# Mutating a minibinder against a Bacteroidota N-acetyltransferase

An arginine projected from a helix at a site otherwise built from strands and loops. It belonged to the target, an N-acetyltransferase from Bacteroidota, and it faced a helical minibinder of 63 residues. All structures and binding effects here were computed, not measured.

Target sequence: MNFMDQEIIVNEEENQFELELPQGLALIAYEMDGKTMSILHTEVPEGVEGQGIGSQLAKYALEYARKNHLKVKNYCRFVQVFLRRHPEYKDIIVQ

Starting binder: MDELYKKFSRPMELLGGMPDLEMLEVLMNLVDAIVPDEEDRDDVKDFVVLKIIERIKEKRRQQ

On binder helix 2, L21 lay against target E31 and S38, L24 and M28 touched target Y75, and E25 made polar bonds to target K73 and Y75. On binder helix 3, D42, D43 and D46 gathered around the target's arginine, R77, while V49, L50 and I53 covered target L40 and H41. Further along, binder I56 and R60 met target E31, and binder K57 reached target Q16. All mutations were made in the binder.

## Step 1

Mutating L to F at position 24, D to A at 46 and R to Y at 60 greatly weakened predicted binding. The variant could not be placed reliably on the target. Removing the charges that had paired with target R77 and E31 was a plausible cause.

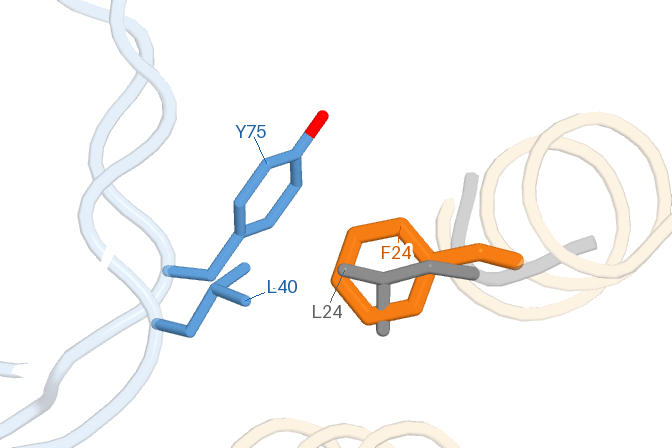
L to F at position 24 near target L40 and Y75, with the old side chain gray, the new one orange and target residues blue. Each close-up shows one of several predicted models, with close polar atoms joined by dashes; the text follows the consensus of the predictions, so the two can differ.

## Step 2

Next came D to E at position 42, R to K at 55 and K to R at 57. Predicted outcome: essentially no change in affinity. Every charge was conserved, the hydrogen bonds to target R77 and Q16 persisted, and position 55 still had no lasting partner. The starting design was kept.

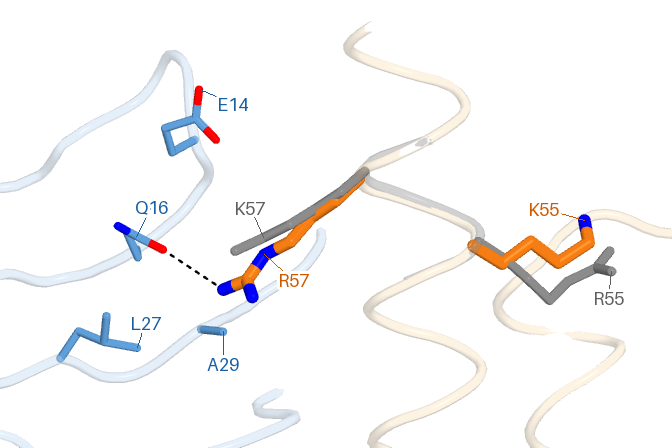
K to R at position 57 and R to K at 55, with target E14, Q16, L27 and A29.

## Step 3

V to N at position 49, I to L at 53 and I to E at 56 likely disfavored complex formation, and strongly. No dependable model of the complex emerged. A polar amide may have suited target L40 poorly, and the new glutamate may have repelled target E31.

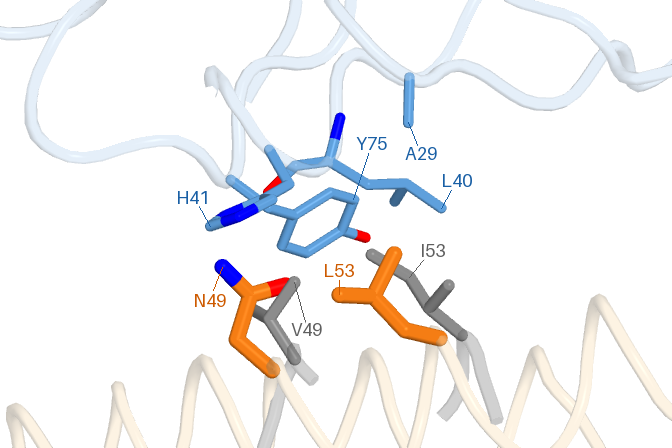
I to L at position 53 and V to N at 49, overlaid on the earlier pose beside target A29, L40, H41 and Y75.

## Step 4

L to P at position 24, D to K at 46 and L to D at 50 was predicted to leave the binder holding the target far less tightly. Its placement became uncertain. All three were suspects: proline disrupts helices, lysine would repel target R77, and aspartate removed nonpolar cover from target H41.

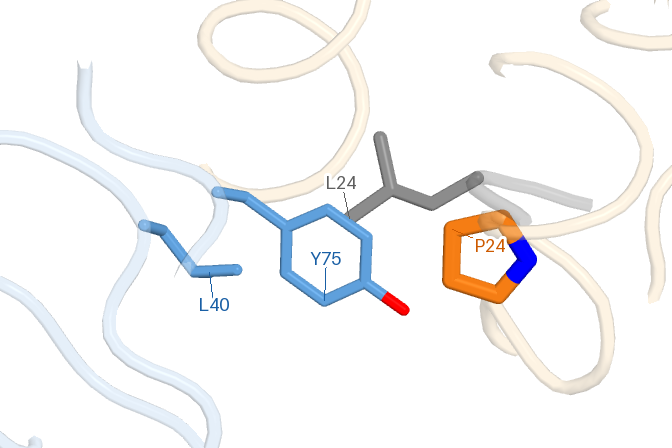
L to P at position 24, overlaid on the earlier pose beside target L40 and Y75.

## Step 5

According to the prediction, the variant with D to L at position 42, V to I at 49 and K to R at 57 bound better than the starting design. Binder I49, one carbon larger than valine, kept target L40 and also reached Y75. Binder L42 still lay against target R77 and retained the backbone hydrogen bond, which needs no acidic side chain. Binder R57 kept the bond to target Q16. Fuller nonpolar packing may have explained the gain, though no mutation was isolated. This became the best design so far.

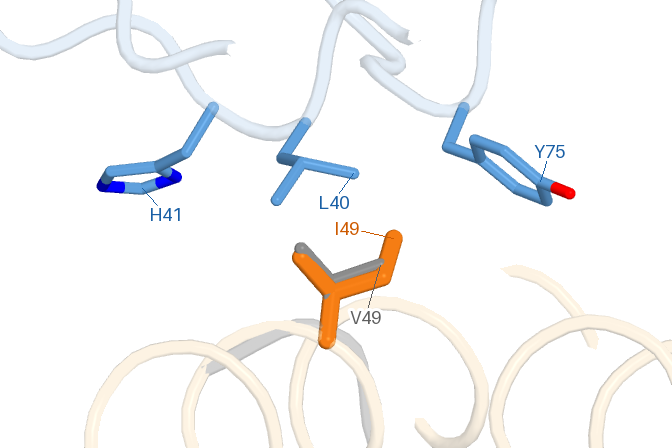
V to I at position 49, with target L40, H41 and Y75.

## Step 6

In predicted binding, D to A at position 46, I to F at 49 and R to G at 60 was a large setback. The binder found no convincing placement. Two salt-bridging side chains were gone, and phenylalanine may have been too bulky between target L40 and Y75.

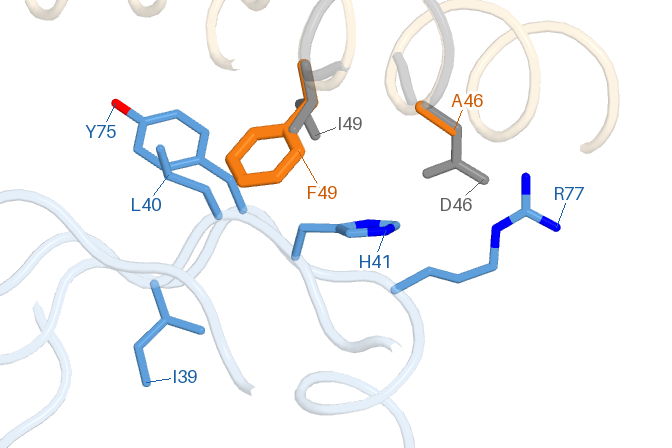
I to F at position 49 and D to A at 46, overlaid on the earlier pose beside target L40, H41, Y75 and R77.

## Step 7

E to I at position 25, L to D at 42 and D to W at 43 sharply weakened modelled binding. Binder I25 only grazed target K73 and Y75, where glutamate had made a salt bridge and a hydrogen bond. Target R77 lost its bridge to position 43 and its backbone bond with 42. A new contact between binder R60 and target N15 apparently compensated little.

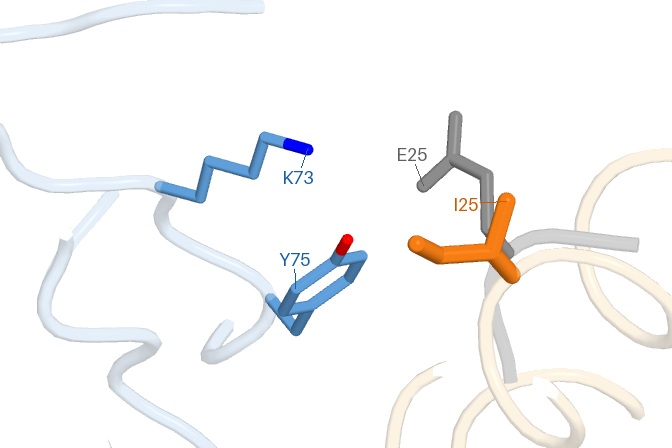
E to I at position 25, with target K73 and Y75.

## Step 8

This step combined L to Y at position 42, I to K at 56 and R to V at 60. Predicted outcome: loss of affinity. Binder Y42 preserved the contacts with target R77, and binder K56 gained a hydrogen bond to the backbone of target E14, but valine gave up the salt bridge to target E31.

Elsewhere, binder R57 traded target Q16 for a bridge to target E43, binder E25 lost its bond to target Y75, and binder D20 approached the like-charged target E31. These shifts may together have outweighed the new bonds.

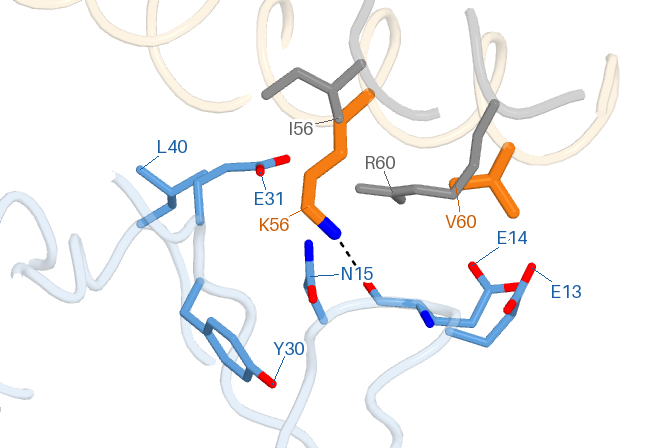
I to K at position 56 and R to V at 60, with target E13, E14, N15 and E31.

## Step 9

E to M at position 25, I to G at 49 and R to H at 60 was expected to strongly disfavor complex formation. The modelled geometry was unreliable. Glycine left no side chain for target L40 and Y75, and the other mutations presumably sacrificed charge pairing with target K73 and E31.

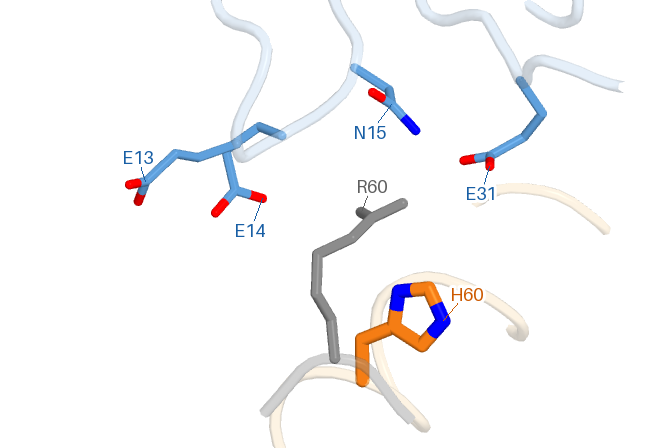
R to H at position 60, overlaid on the earlier pose beside target E13, E14, N15 and E31.

## Step 10

E to M at position 25, D to A at 46 and I to L at 53 left the modelled binder attached less tightly. Binder M25 hardly reached target K73 and Y75, and binder A46 only brushed target R77. Binder L53 kept target H41 but exchanged L40 for A29. The missing salt bridges seemed the likeliest cost.

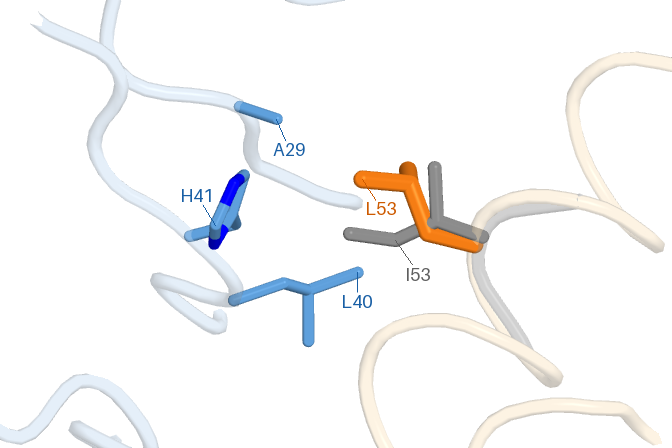
I to L at position 53, with target A29, L40 and H41.

## Step 11

By the prediction, the variant with L to Y at position 42, I to F at 53 and R to K at 57 bound worse than the best design so far. Binder Y42 maintained the contacts with target R77, and binder K57 kept target Q16 while adding a salt bridge to E14. Binder F53, like leucine before it, left target L40 for A29, hinting that isoleucine's shape fitted this patch better.

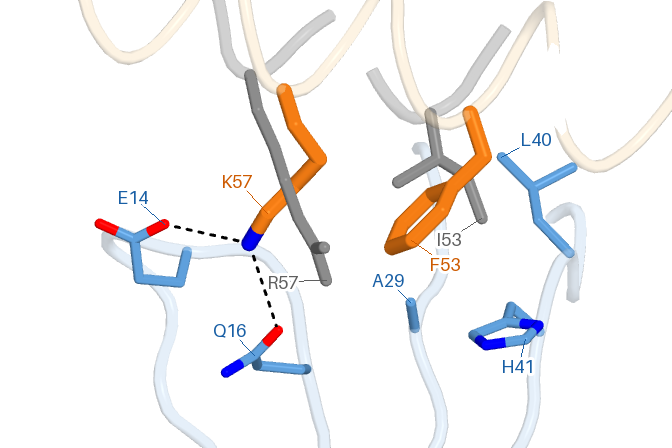
I to F at position 53 and R to K at 57, with target E14, Q16, A29, L40 and H41.

## Step 12

For computed binding, D to E at position 43, D to N at 46 and R to I at 57 was a long way backward. No trustworthy arrangement resulted. Both aspartates that had bridged to target R77 were altered, probably loosening that grip, and isoleucine's side chain could not hydrogen-bond to target Q16.

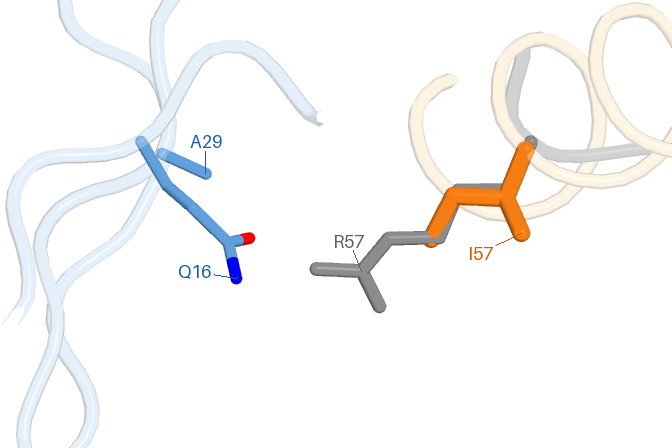
R to I at position 57, overlaid on the earlier pose beside target Q16 and A29.

## Step 13

L to Q at position 21, I to W at 49 and I to R at 56 severely weakened predicted binding. Where the binder sat was left in doubt. Tryptophan may have crowded target L40 and Y75, while polar groups replaced the nonpolar contacts with target E31 and S38.

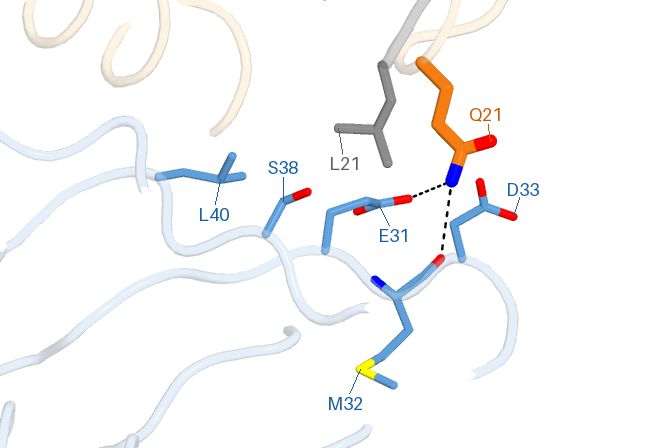
L to Q at position 21, with target E31, D33, S38 and L40.

## Step 14

The mutations were M to A at position 23, V to A at 31 and P to E at 36. Predicted outcome: gain of affinity. None of these positions held a steady contact with the target before or after, so the interface did not explain the result. Alanine favors helices and may have steadied helix 2, or the loop at position 36 may have relaxed. All three were carried forward in the new best design so far.

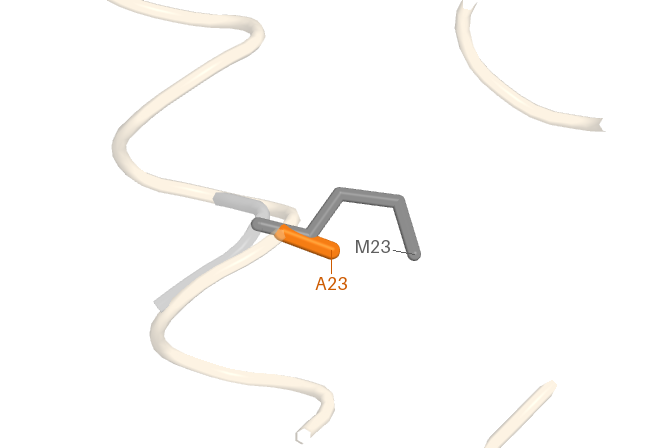
M to A at position 23, with no target residue near enough to draw.

## Step 15

L to A at position 14, G to K at 16 and D to N at 43 likely left complex formation about unaffected. The first two positions had no steady target partner. Binder N43 replaced the salt bridge to target R77 with a hydrogen bond, suggesting that a neutral polar group could serve there. The mutations were not kept.

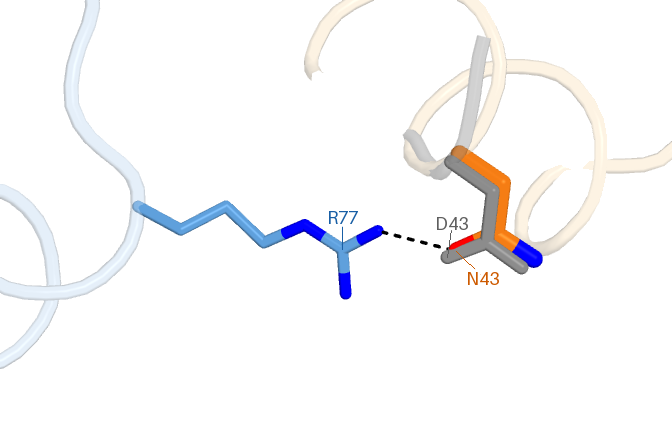
D to N at position 43, with target R77.

## Step 16

L to R at position 24, D to G at 43 and I to N at 49 was expected to leave the binder attached much less tightly. The complex could not be modelled with confidence. Two nonpolar neighbors of target Y75 had turned polar, probably spoiling the packing, and glycine offered target R77 no charge.

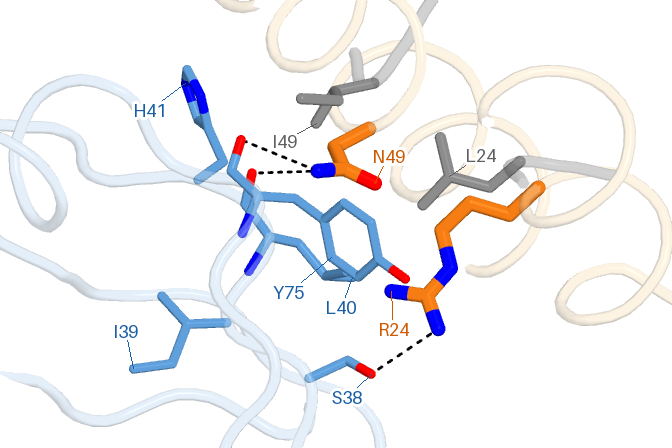
I to N at position 49 and L to R at 24, overlaid on the earlier pose beside target S38, L40, H41 and Y75.

## Step 17

According to the prediction, the variant with D to S at position 20, D to N at 43 and V to A at 48 bound worse than the best design so far. Binder N43 again exchanged its salt bridge to target R77 for a hydrogen bond. Since step 15 had tolerated this, the other mutations may have contributed indirectly, although neither position steadily touched the target.

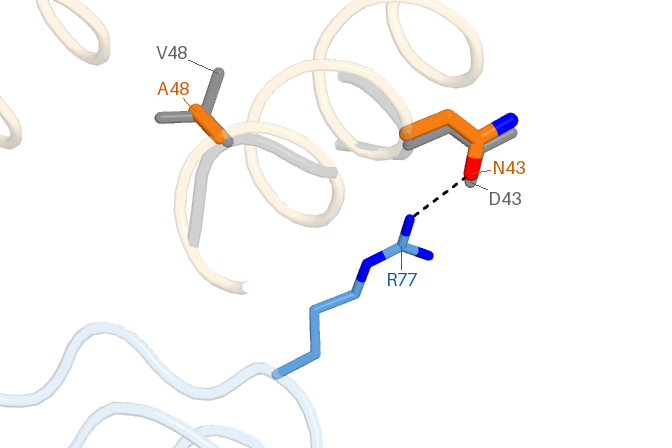
D to N at position 43 and V to A at 48, with target R77.

## Step 18

In predicted binding, D to E at position 2, P to A at 11 and I to A at 56 was neither a clear gain nor a loss. The helix 1 positions stayed out of the interface, and binder A56 scarcely met target E31. Binder R60 gained contact with target N15, while target R77 lost its backbone bond with binder L42 and its bridge to D43. The contacts did not explain why this cost so little. The mutations were not kept.

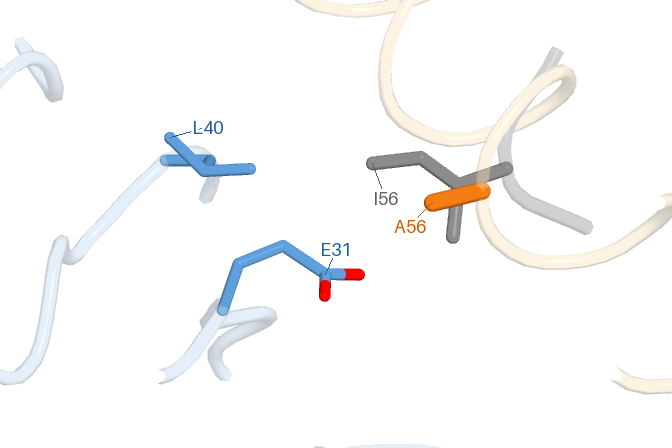
I to A at position 56, with target E31 and L40.

## The final design

The best design overall came from step 14, and its predicted binding was far better than at the start. It carried L42, I49 and R57 from step 5, plus A23, A31 and E36. In its confidently modelled interface, binder R60 bridged to both target E14 and E31 and hydrogen-bonded to the backbone of target E13.

Final binder: MDELYKKFSRPMELLGGMPDLEALEVLMNLADAIVEDEEDRLDVKDFVILKIIERIREKRRQQ

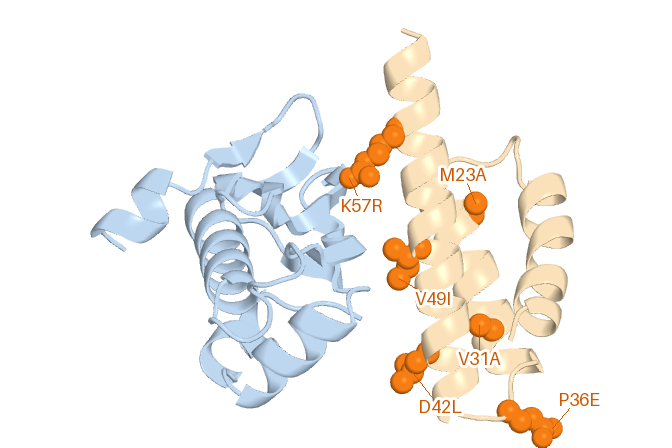
The final complex, with the target pale blue, the binder pale orange and side chains that differ from the start as orange spheres.

## What this target wants from a binder

Because mutations came in groups, single-position preferences remained inferences. The predictions favored a nonpolar center over target L40, H41 and Y75, supplied by binder L24, M28, I49, L50 and I53, with L21 alongside. Isoleucine suited positions 49 and 53. Every variant with an aromatic residue, asparagine or glycine at 49 fared far worse, and those with leucine or phenylalanine at 53 also lost ground.

Around that center, the predictions favored complementary charges: binder E25 for target K73, binder D46 for target R77, and binder R60 for target E14 and E31. Every variant replacing one of these did worse. There was more latitude at binder 42, whose hydrogen bond involved backbone, at 43, which tolerated asparagine in one setting, at 56, which tolerated alanine, and at 57, where lysine or arginine could reach target Q16. Positions outside the interface also offered room for predicted gains. The changes to avoid were charge, polarity or excess bulk in the center, and loss of the charges at binder positions 25, 46 and 60.